The target is a minor tail protein from Amycolatopsis, or possibly one domain of it. The binding site combines a helical stretch near the N-terminus with several strands and neighbouring loops. The starting binder was a three-helix miniprotein of 69 residues.

Target sequence: MPDTPINGLPYPALGDAPNVPADIEALATALDTKLGTAGRRAIRITSGAVDTAVKTSHFVACTASFSDPGWPYFIVMAGGIRFSKFETGWSFYIQDTGIAQVLSKVNGVVTATWPNNVQKYFTVSGVSASLTGGRTLGLTAIKDSGDPGNGGQAYSPATGFDALIVPAPG

Starting binder: SEQEEIFEVLEEAVEEVLEAIEEEELEDESFREVRQEIKQQYAEARAQGNIQLAASVLLMASFFSRSLQ

In silico complex, binder last:
């Protein structure tokens, strides 16, 4: 997946599947010049894709970390989780795992129409407030309901996230 | 304006992504939620004139494209 030259915005190449990349490349290019700042480049971090074991309580599926950039920033986050469960309800979000601070929107699922042991795809996304310091971000699944022995699990490659650590505007 | 130019490009990109997701939805209904989230994020970015939120739409589209490979 190619990146833009100033801020490293990811976009699919022409010919990637799905075949939608031309307009995404144009968007990435237009944004790249607007997010750049002199002497400060956005930091991109990416979690690995993961499979997990079945979990019967909340868990962090995958993580990505960055060191203190030395300037204030906000975090732009997007990712997803492919997930199956047995008689449980779940919510998903990206957090700072060191302080348990939720940074993304919380995507909660009411499970009445979600069959047991069938994989379903959920998105997570968000833009944080202005922050400082280095952090570890985690894609977290929290069990909202269900008997203690019932659980869920996540599947690659559709489980993971990207984040951009963008210099805060002056 | 520069912001109008960004959102004109964003509109084209979103339409392409939504169309691609509708095609994938025929094979896997769970992509309906993905399509709805991208549409919502676009509407919020446009309403606010917010380029950071436009970057979130880009990240979501790129992650979705990567995940289907």
């Amino acid at each position: 997946m190619p990146d833009t030259p100033i801020n490293g915005l990811p976009y699919p190449a022409l010919g990637d599947a799905p075949n939608v990349p031309a307009d995404i490349e144009a968007l990435a290019t237009a944004l790249d010049t607007k997010l750049g700042t002199a002497g400060r480049r956005a930091i991109r971090i990416t979690s690995g894709a993961v499979d997990t074991a079945v979990k019967t309580s909340h868990f962090v599926a995958c993580t990505a970390s960055f060191s203190d950039p030395g300037w204030p920033y906000f975090i732009v986050m997007a990712g997803g989780i492919r997930f199956s469960k047995f008689e449980t309800g779940w919510s998903f979000y990206i957090q700072d795992t060191g302080i348990a601070q939720v940074l993304s929107k919380v995507n909660g699922v009411v499970t009445a129409t979600w069959p047991n042991n069938v994989q379903k795809y959920f998105t997570v996304s968000g833009v944080s407030a202005s922050l400082t310091g280095g952090r570890t971000l985690g894609l977290t699944a929290i069990k909202d309901s269900g008997d203690p022995g019932n659980g869920g699990q996540a599947y690659s490659p559709a489980t993971g996230f990207d984040a951009l650590i963008v210099p805060a505007p002056g | 304006s520069e912001q109008e130019e960004i959102f004109e490009v964003l509109e084209e990109a979103v339409e392409e992504v939504l169309e691609a997701i509708e095609e994938e939805e025929l094979e896997d209904e769970s992509f309906r939620e993905v399509r709805q989230e991208i549409k919502q994020q676009y509407a919020e970015a446009r309403a606010q004139g917010n380029i950071q939120l436009a970057a979130s739409v880009l990240l979501m589209a790129s992650f979705f494209s990567r995940s289907l490979q």

A script chose the mutations and applied them to the template, meaning the best design so far. All structures and changes in binding were computed, not measured.

## Variant 1: E2D, S30L, E37G

With E2D, S30L and E37G, the binder was predicted to bind much more weakly. In the template, binder Glu2 and Glu37 formed salt bridges with target Lys34 and Lys105, and Ser30 lay against target Lys120. Aspartate has a shorter reach, leucine adds bulk, and glycine removes a charge and tends to loosen helices. Any could have mattered, but the variant could not be placed reliably on the target.

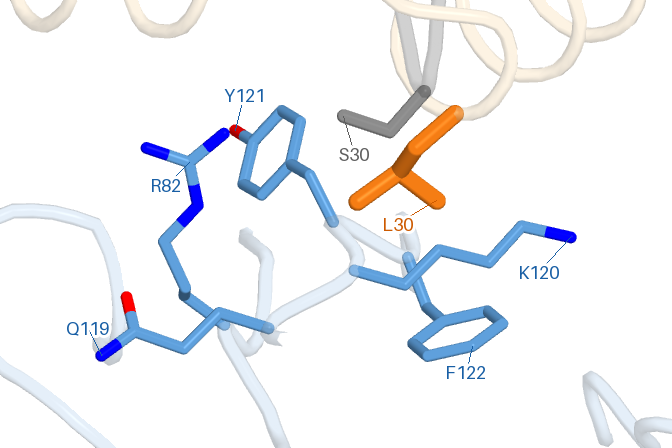
S30L laid onto the template's pose near target Lys120 and Tyr121, with the old side chain gray, the new one orange and target residues blue. In every panel, a dashed line is a polar contact in that particular model; the description keeps to bonds found in a majority of the models.

## Variant 2: V34Q, M60Q, S65H

V34Q, M60Q and S65H together weakened predicted binding. Binder Val34 had rested on target Tyr121 and Thr123, Met60 had grazed target Ala78 and Ser125, and Ser65 had touched target Pro12. Making Val34 polar may have spoiled a hydrophobic contact, though the modelled complex was too uncertain to tell.

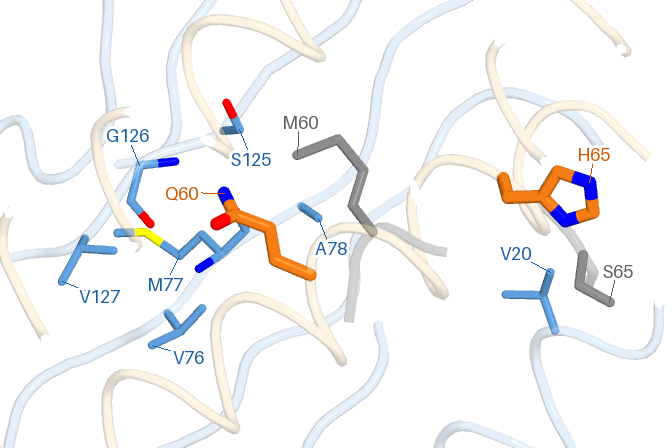
M60Q and S65H, with target Val20, Ala78 and Ser125.

## Variant 3: M60L, F64M, R66T

The combination of M60L, F64M and R66T was also predicted to bind more weakly. All three lie in the binder's third helix. Besides reshaping position 60, they removed the ring that met target Tyr121 and the arginine that paired with target Asp162. With no dependable pose, the cause stayed unresolved.

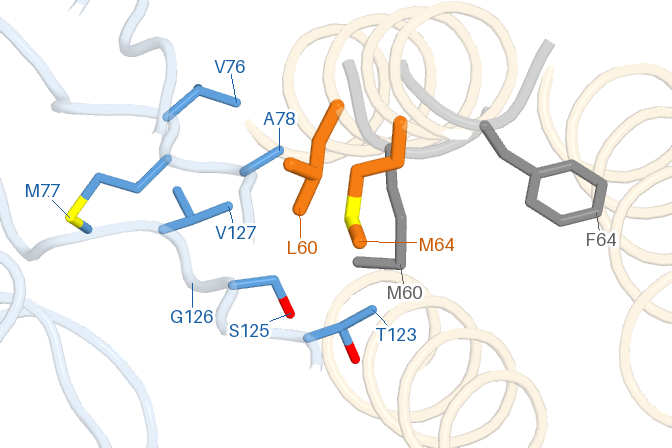
M60L and F64M, with target Ala78, Thr123 and Ser125.

## Variant 4: L10T, A13F, L53I

Weaker binding was predicted for L10T, A13F and L53I. Binder Leu10 and Ala13 had both contacted target Leu27, with Ala13 also meeting Asp23, while binder Leu53 sat on target Val127. Threonine offers less hydrophobic surface and phenylalanine needs far more room, but the variant's placement was too doubtful to test either explanation.

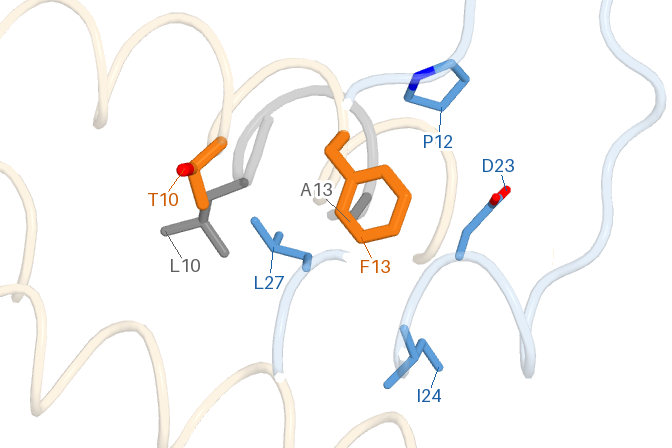
A13F and L10T, with target Asp23, Ile24 and Leu27.

## Variant 5: Q52L

Q52L alone was predicted to bind much more tightly. In the third helix, binder Gln52 had contacted only target Phe74, whereas leucine also reached Val76 and Val127. These three form a hydrophobic patch, which probably suits leucine better than a polar amide. Elsewhere, binder Ser67 gained a hydrogen bond to the backbone of target Pro157, while binder Ser62 and Phe63 lost touch with target Met1 and Tyr121, respectively. This variant became the template.

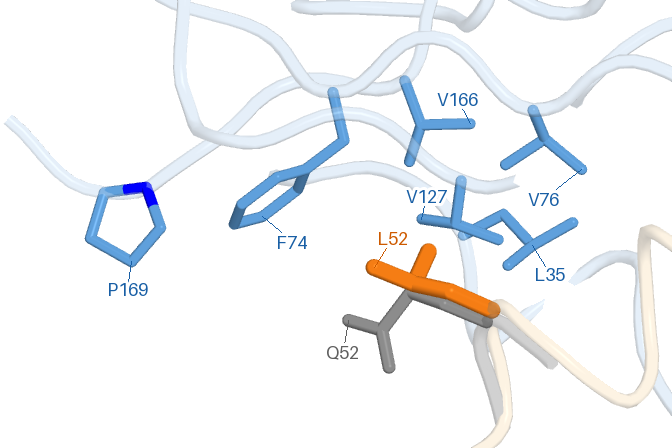
Q52L, with target Phe74, Val76 and Val127.

## Variant 6: Q41K, L52P, L59I

Predicted binding fell sharply with Q41K, L52P and L59I, and no trustworthy pose emerged. Binder Gln41 had hydrogen-bonded to target Ser125, Leu52 had covered the hydrophobic patch, and Leu59 had nestled among target residues including Val76, Met77 and Leu164. Proline disrupts helices and is a natural suspect, although its effect was not isolated.

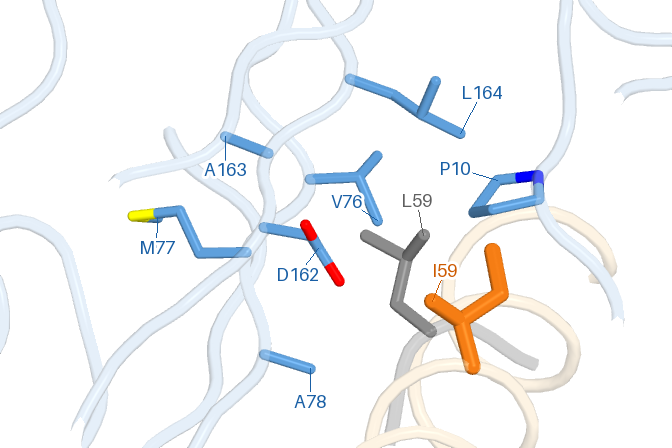
L59I laid onto the template's pose, with target Val76, Met77, Asp162 and Leu164.

## Variant 7: F31M, S56A, S67A

The variant carrying F31M, S56A and S67A was predicted to bind more tightly. Binder Met31 kept phenylalanine's contact with target Tyr121. Ala56, like the serine before it, only brushed the target strands around Val76 and Val127. Ala67 gave up the hydrogen bond to target Pro157 but sat against both Pro157 and Ala158, and binder Arg66 no longer lay close to the like-charged target Arg44. Alanine favors helices and is easier to bury than serine, which may have helped. All three mutations entered the template.

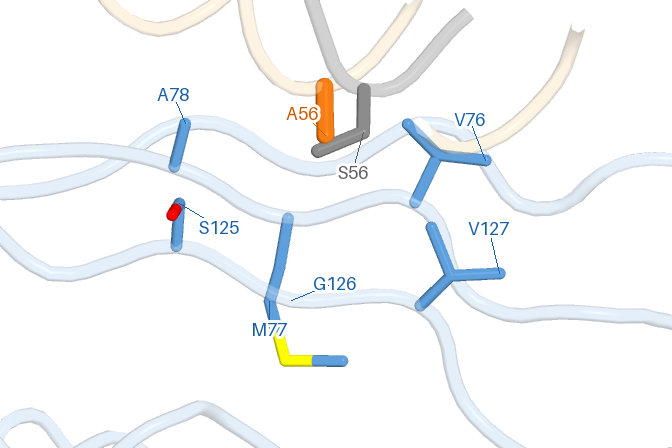
S56A, with target Val76, Ala78 and Val127.

## Variant 8: A20E, L59V, R66K

A20E, L59V and R66K gave much weaker predicted binding, in a different pose. Binder Glu20 lost alanine's contact with target Pro18. Val59 only skimmed target Ile24 and Ala28, where leucine had engaged Val76, Asp162 and Leu164. Lys66 found no lasting partner to replace arginine's salt bridge with target Asp162. The third helix had apparently lost two anchors at once.

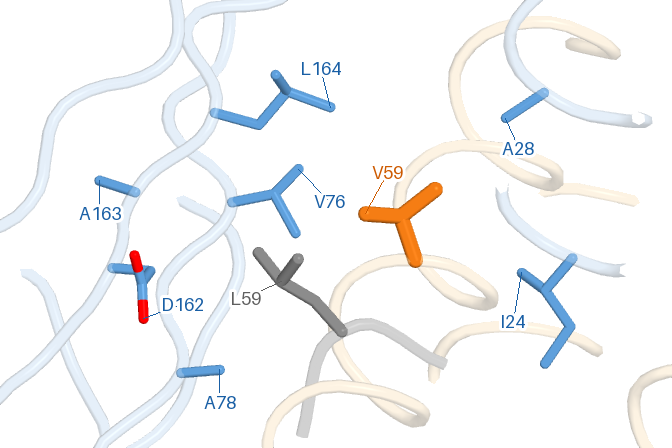
L59V, with target Ile24, Ala28, Val76 and Leu164.

## Variant 9: E23F, Q41Y, R66K

With E23F, Q41Y and R66K, the binder was again predicted to bind much more weakly. Binder position 23 had no stable target contact before or after. Tyr41 replaced glutamine's hydrogen bond to target Ser125 with backbone bonds to Ser125 and Gly126, and touched Lys105 and Val127. Lys66 paired with target Asp16 instead of Asp162. These contacts belonged to a different pose, so they did not simply add to the existing interface.

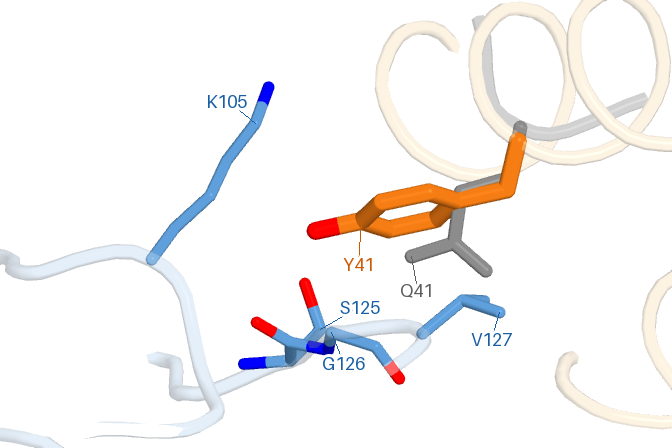
Q41Y, with the old binder laid onto the new pose near target Lys105, Ser125, Gly126 and Val127.

## Variant 10: F63M

On its own, F63M made predicted binding much weaker. Binder Phe63 had lain across target Gly79, Gly80 and the stretch from Ala158 to Phe161. Glycines leave the backbone exposed, offering a shallow surface for a flat ring. Flexible methionine probably could not cover it as well, though the variant's own pose was uncertain.

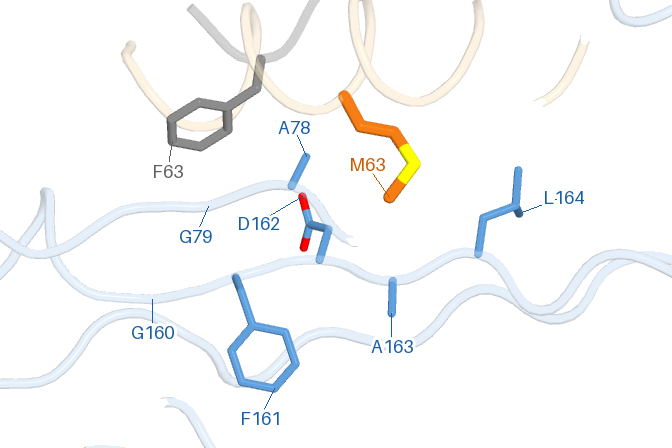
F63M, with target Gly79, Gly160 and Phe161.

## Variant 11: E16Q, M60K

Tighter binding was predicted for E16Q and M60K. Binder Glu16 had only grazed target Pro18 and Asp23, while neutral Gln16 met target Pro12 and hydrogen-bonded to the backbone of target Asp16. Binder Lys60 retained methionine's contact with target Thr123 and added hydrogen bonds to Thr123 and Ser125. Removing a negative charge near aspartates could have helped, as could giving two hydroxyls a long-reaching donor.

There were costs: binder Gln41 lost its bond to target Ser125, binder Ile6 left target Lys34, and binder Arg66 again approached target Arg44. Both mutations were carried forward.

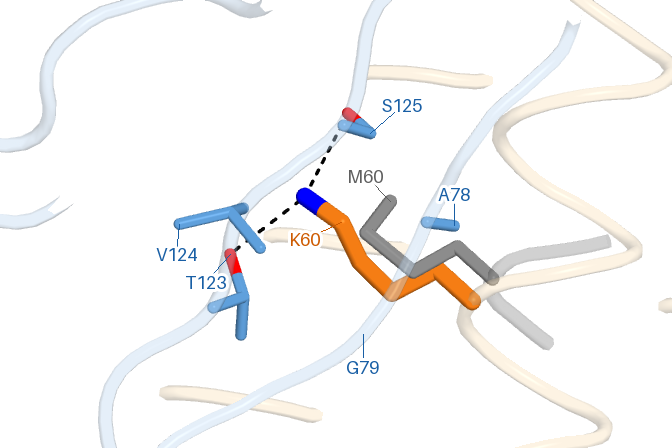
M60K, with target Thr123, Val124 and Ser125.

## Variant 12: A67Y

A67Y was predicted to bind more weakly. Binder Tyr67 kept alanine's contacts with target Pro157 and Ala158 and added hydrogen bonds to their backbone, but neighbouring Leu68 lost contact with target Tyr121. The large ring may have nudged the helix end out of place.

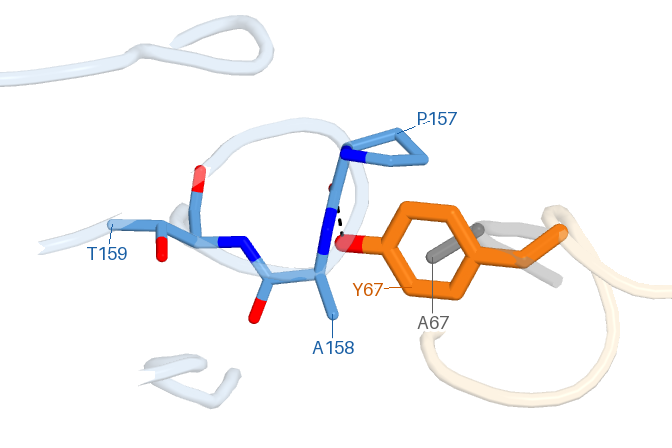
A67Y, with target Pro157, Ala158 and Thr159.

## Variant 13: E25R, L52Q

Together, E25R and L52Q lowered predicted binding. In a binder loop, Glu25 had lightly touched target Tyr121, whereas Arg25 put a positive charge near target Arg82. Binder Gln52 kept target Phe74 and Val127 but lost Val76, which binder Leu59 picked up. The result fits the earlier preference for leucine at position 52, though charge repulsion may have contributed.

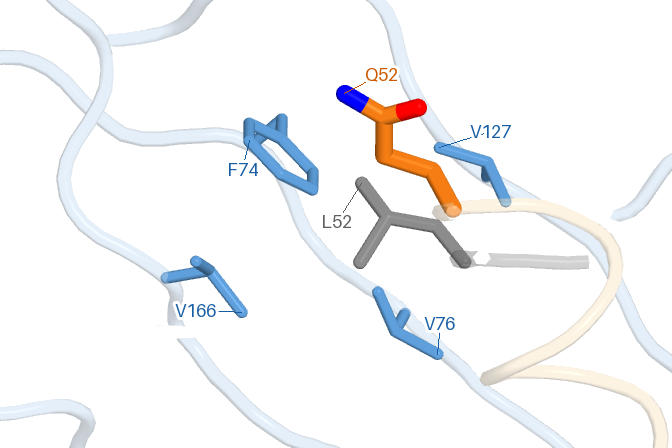
L52Q, with target Phe74, Val76 and Val127.

## Variant 14: A13Q, E33Y

The pair A13Q and E33Y was predicted to bind more weakly. Binder Gln13 traded alanine's contact with target Pro12 for Asp23 and Ala26, hydrogen-bonding to the Asp23 backbone. Binder Tyr33 made no lasting contact, where glutamate had brushed target Lys120. Other contacts were both gained and lost, leaving no clear explanation.

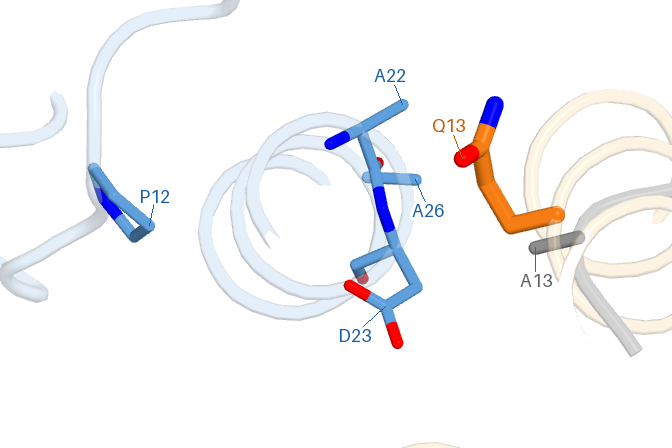
A13Q, with target Pro12, Asp23 and Ala26.

## Variant 15: M31Q

Predicted binding weakened with M31Q. Glutamine still touched target Tyr121 from the second helix, but the pose shifted. Binder Glu2, Glu37 and Leu52 lost contact with target Asn7, Thr123 and Val76, respectively, while binder Ile6 gained target Ala30. Since glutamine and methionine are similar in length, polarity was the likely problem.

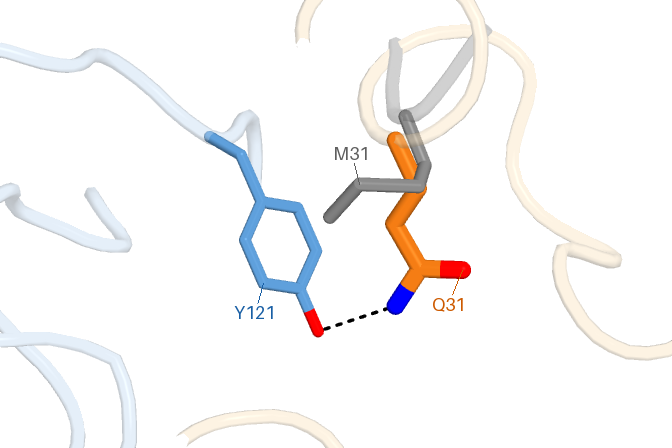
M31Q, with target Tyr121.

## Variant 16: M31S

M31S was likewise predicted to bind more weakly. Serine scarcely reached target Tyr121, on which methionine had rested, and a new contact between binder Phe64 and target Gly79 apparently did not compensate. Both substitutions suggest that position 31 needs a sizeable nonpolar side chain.

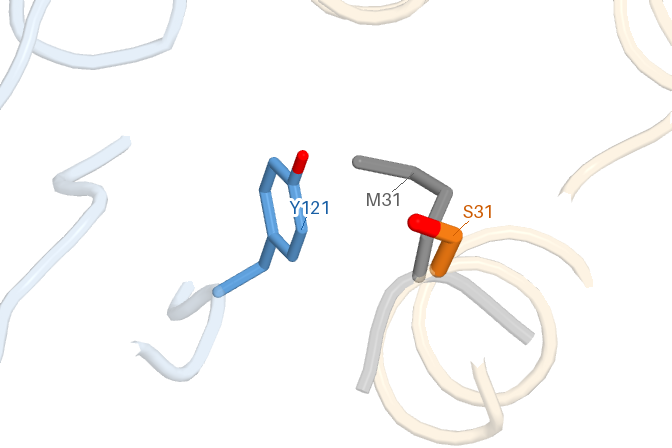
M31S, with target Tyr121.

## The best design

Variant 11 was the best overall, carrying E16Q, F31M, Q52L, S56A, M60K and S67A. It was predicted to bind much more tightly than the starting design, with a confidently modelled interface.

Final binder: SEQEEIFEVLEEAVEQVLEAIEEEELEDESMREVRQEIKQQYAEARAQGNILLAAAVLLKASFFSRALQ

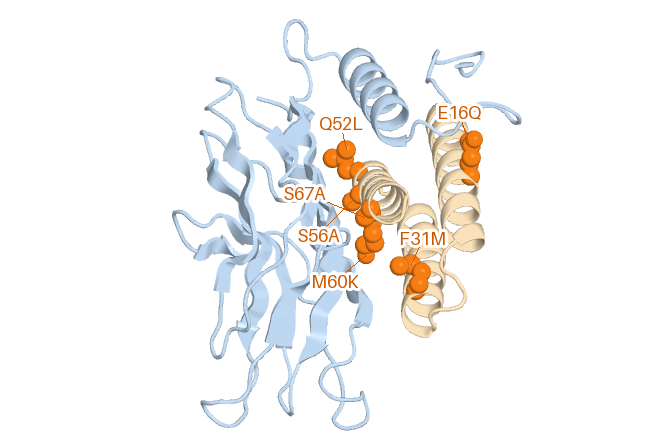
The final complex, with the target pale blue, the binder pale orange and side chains that differ from the start as orange spheres.

## What this target wants

The predictions favor an interface built around the binder's third helix. Single mutations gave the clearest evidence: leucine at 52 on target Phe74, Val76 and Val127, phenylalanine at 63 over target Gly79 and Gly160, and alanine rather than tyrosine at 67. In the second helix, they favor a sizeable nonpolar residue such as Met31 against target Tyr121.

Grouped mutations gave more tentative support for binder Leu59 against the target strands, Ala56 beside them, Arg66 paired with target Asp162, Lys60 bonding to target Thr123 and Ser125, and a neutral Gln16. The first helix also supplied hydrophobic contacts with target Val20, Leu27 and Leu31.

The predictions argue against polar residues at 31 and 52, losing the ring at 63, bulk at 67 and, less directly, proline within the third helix. Extra hydrogen bonds were no guarantee of tighter predicted binding, particularly when existing contacts were lost along the way.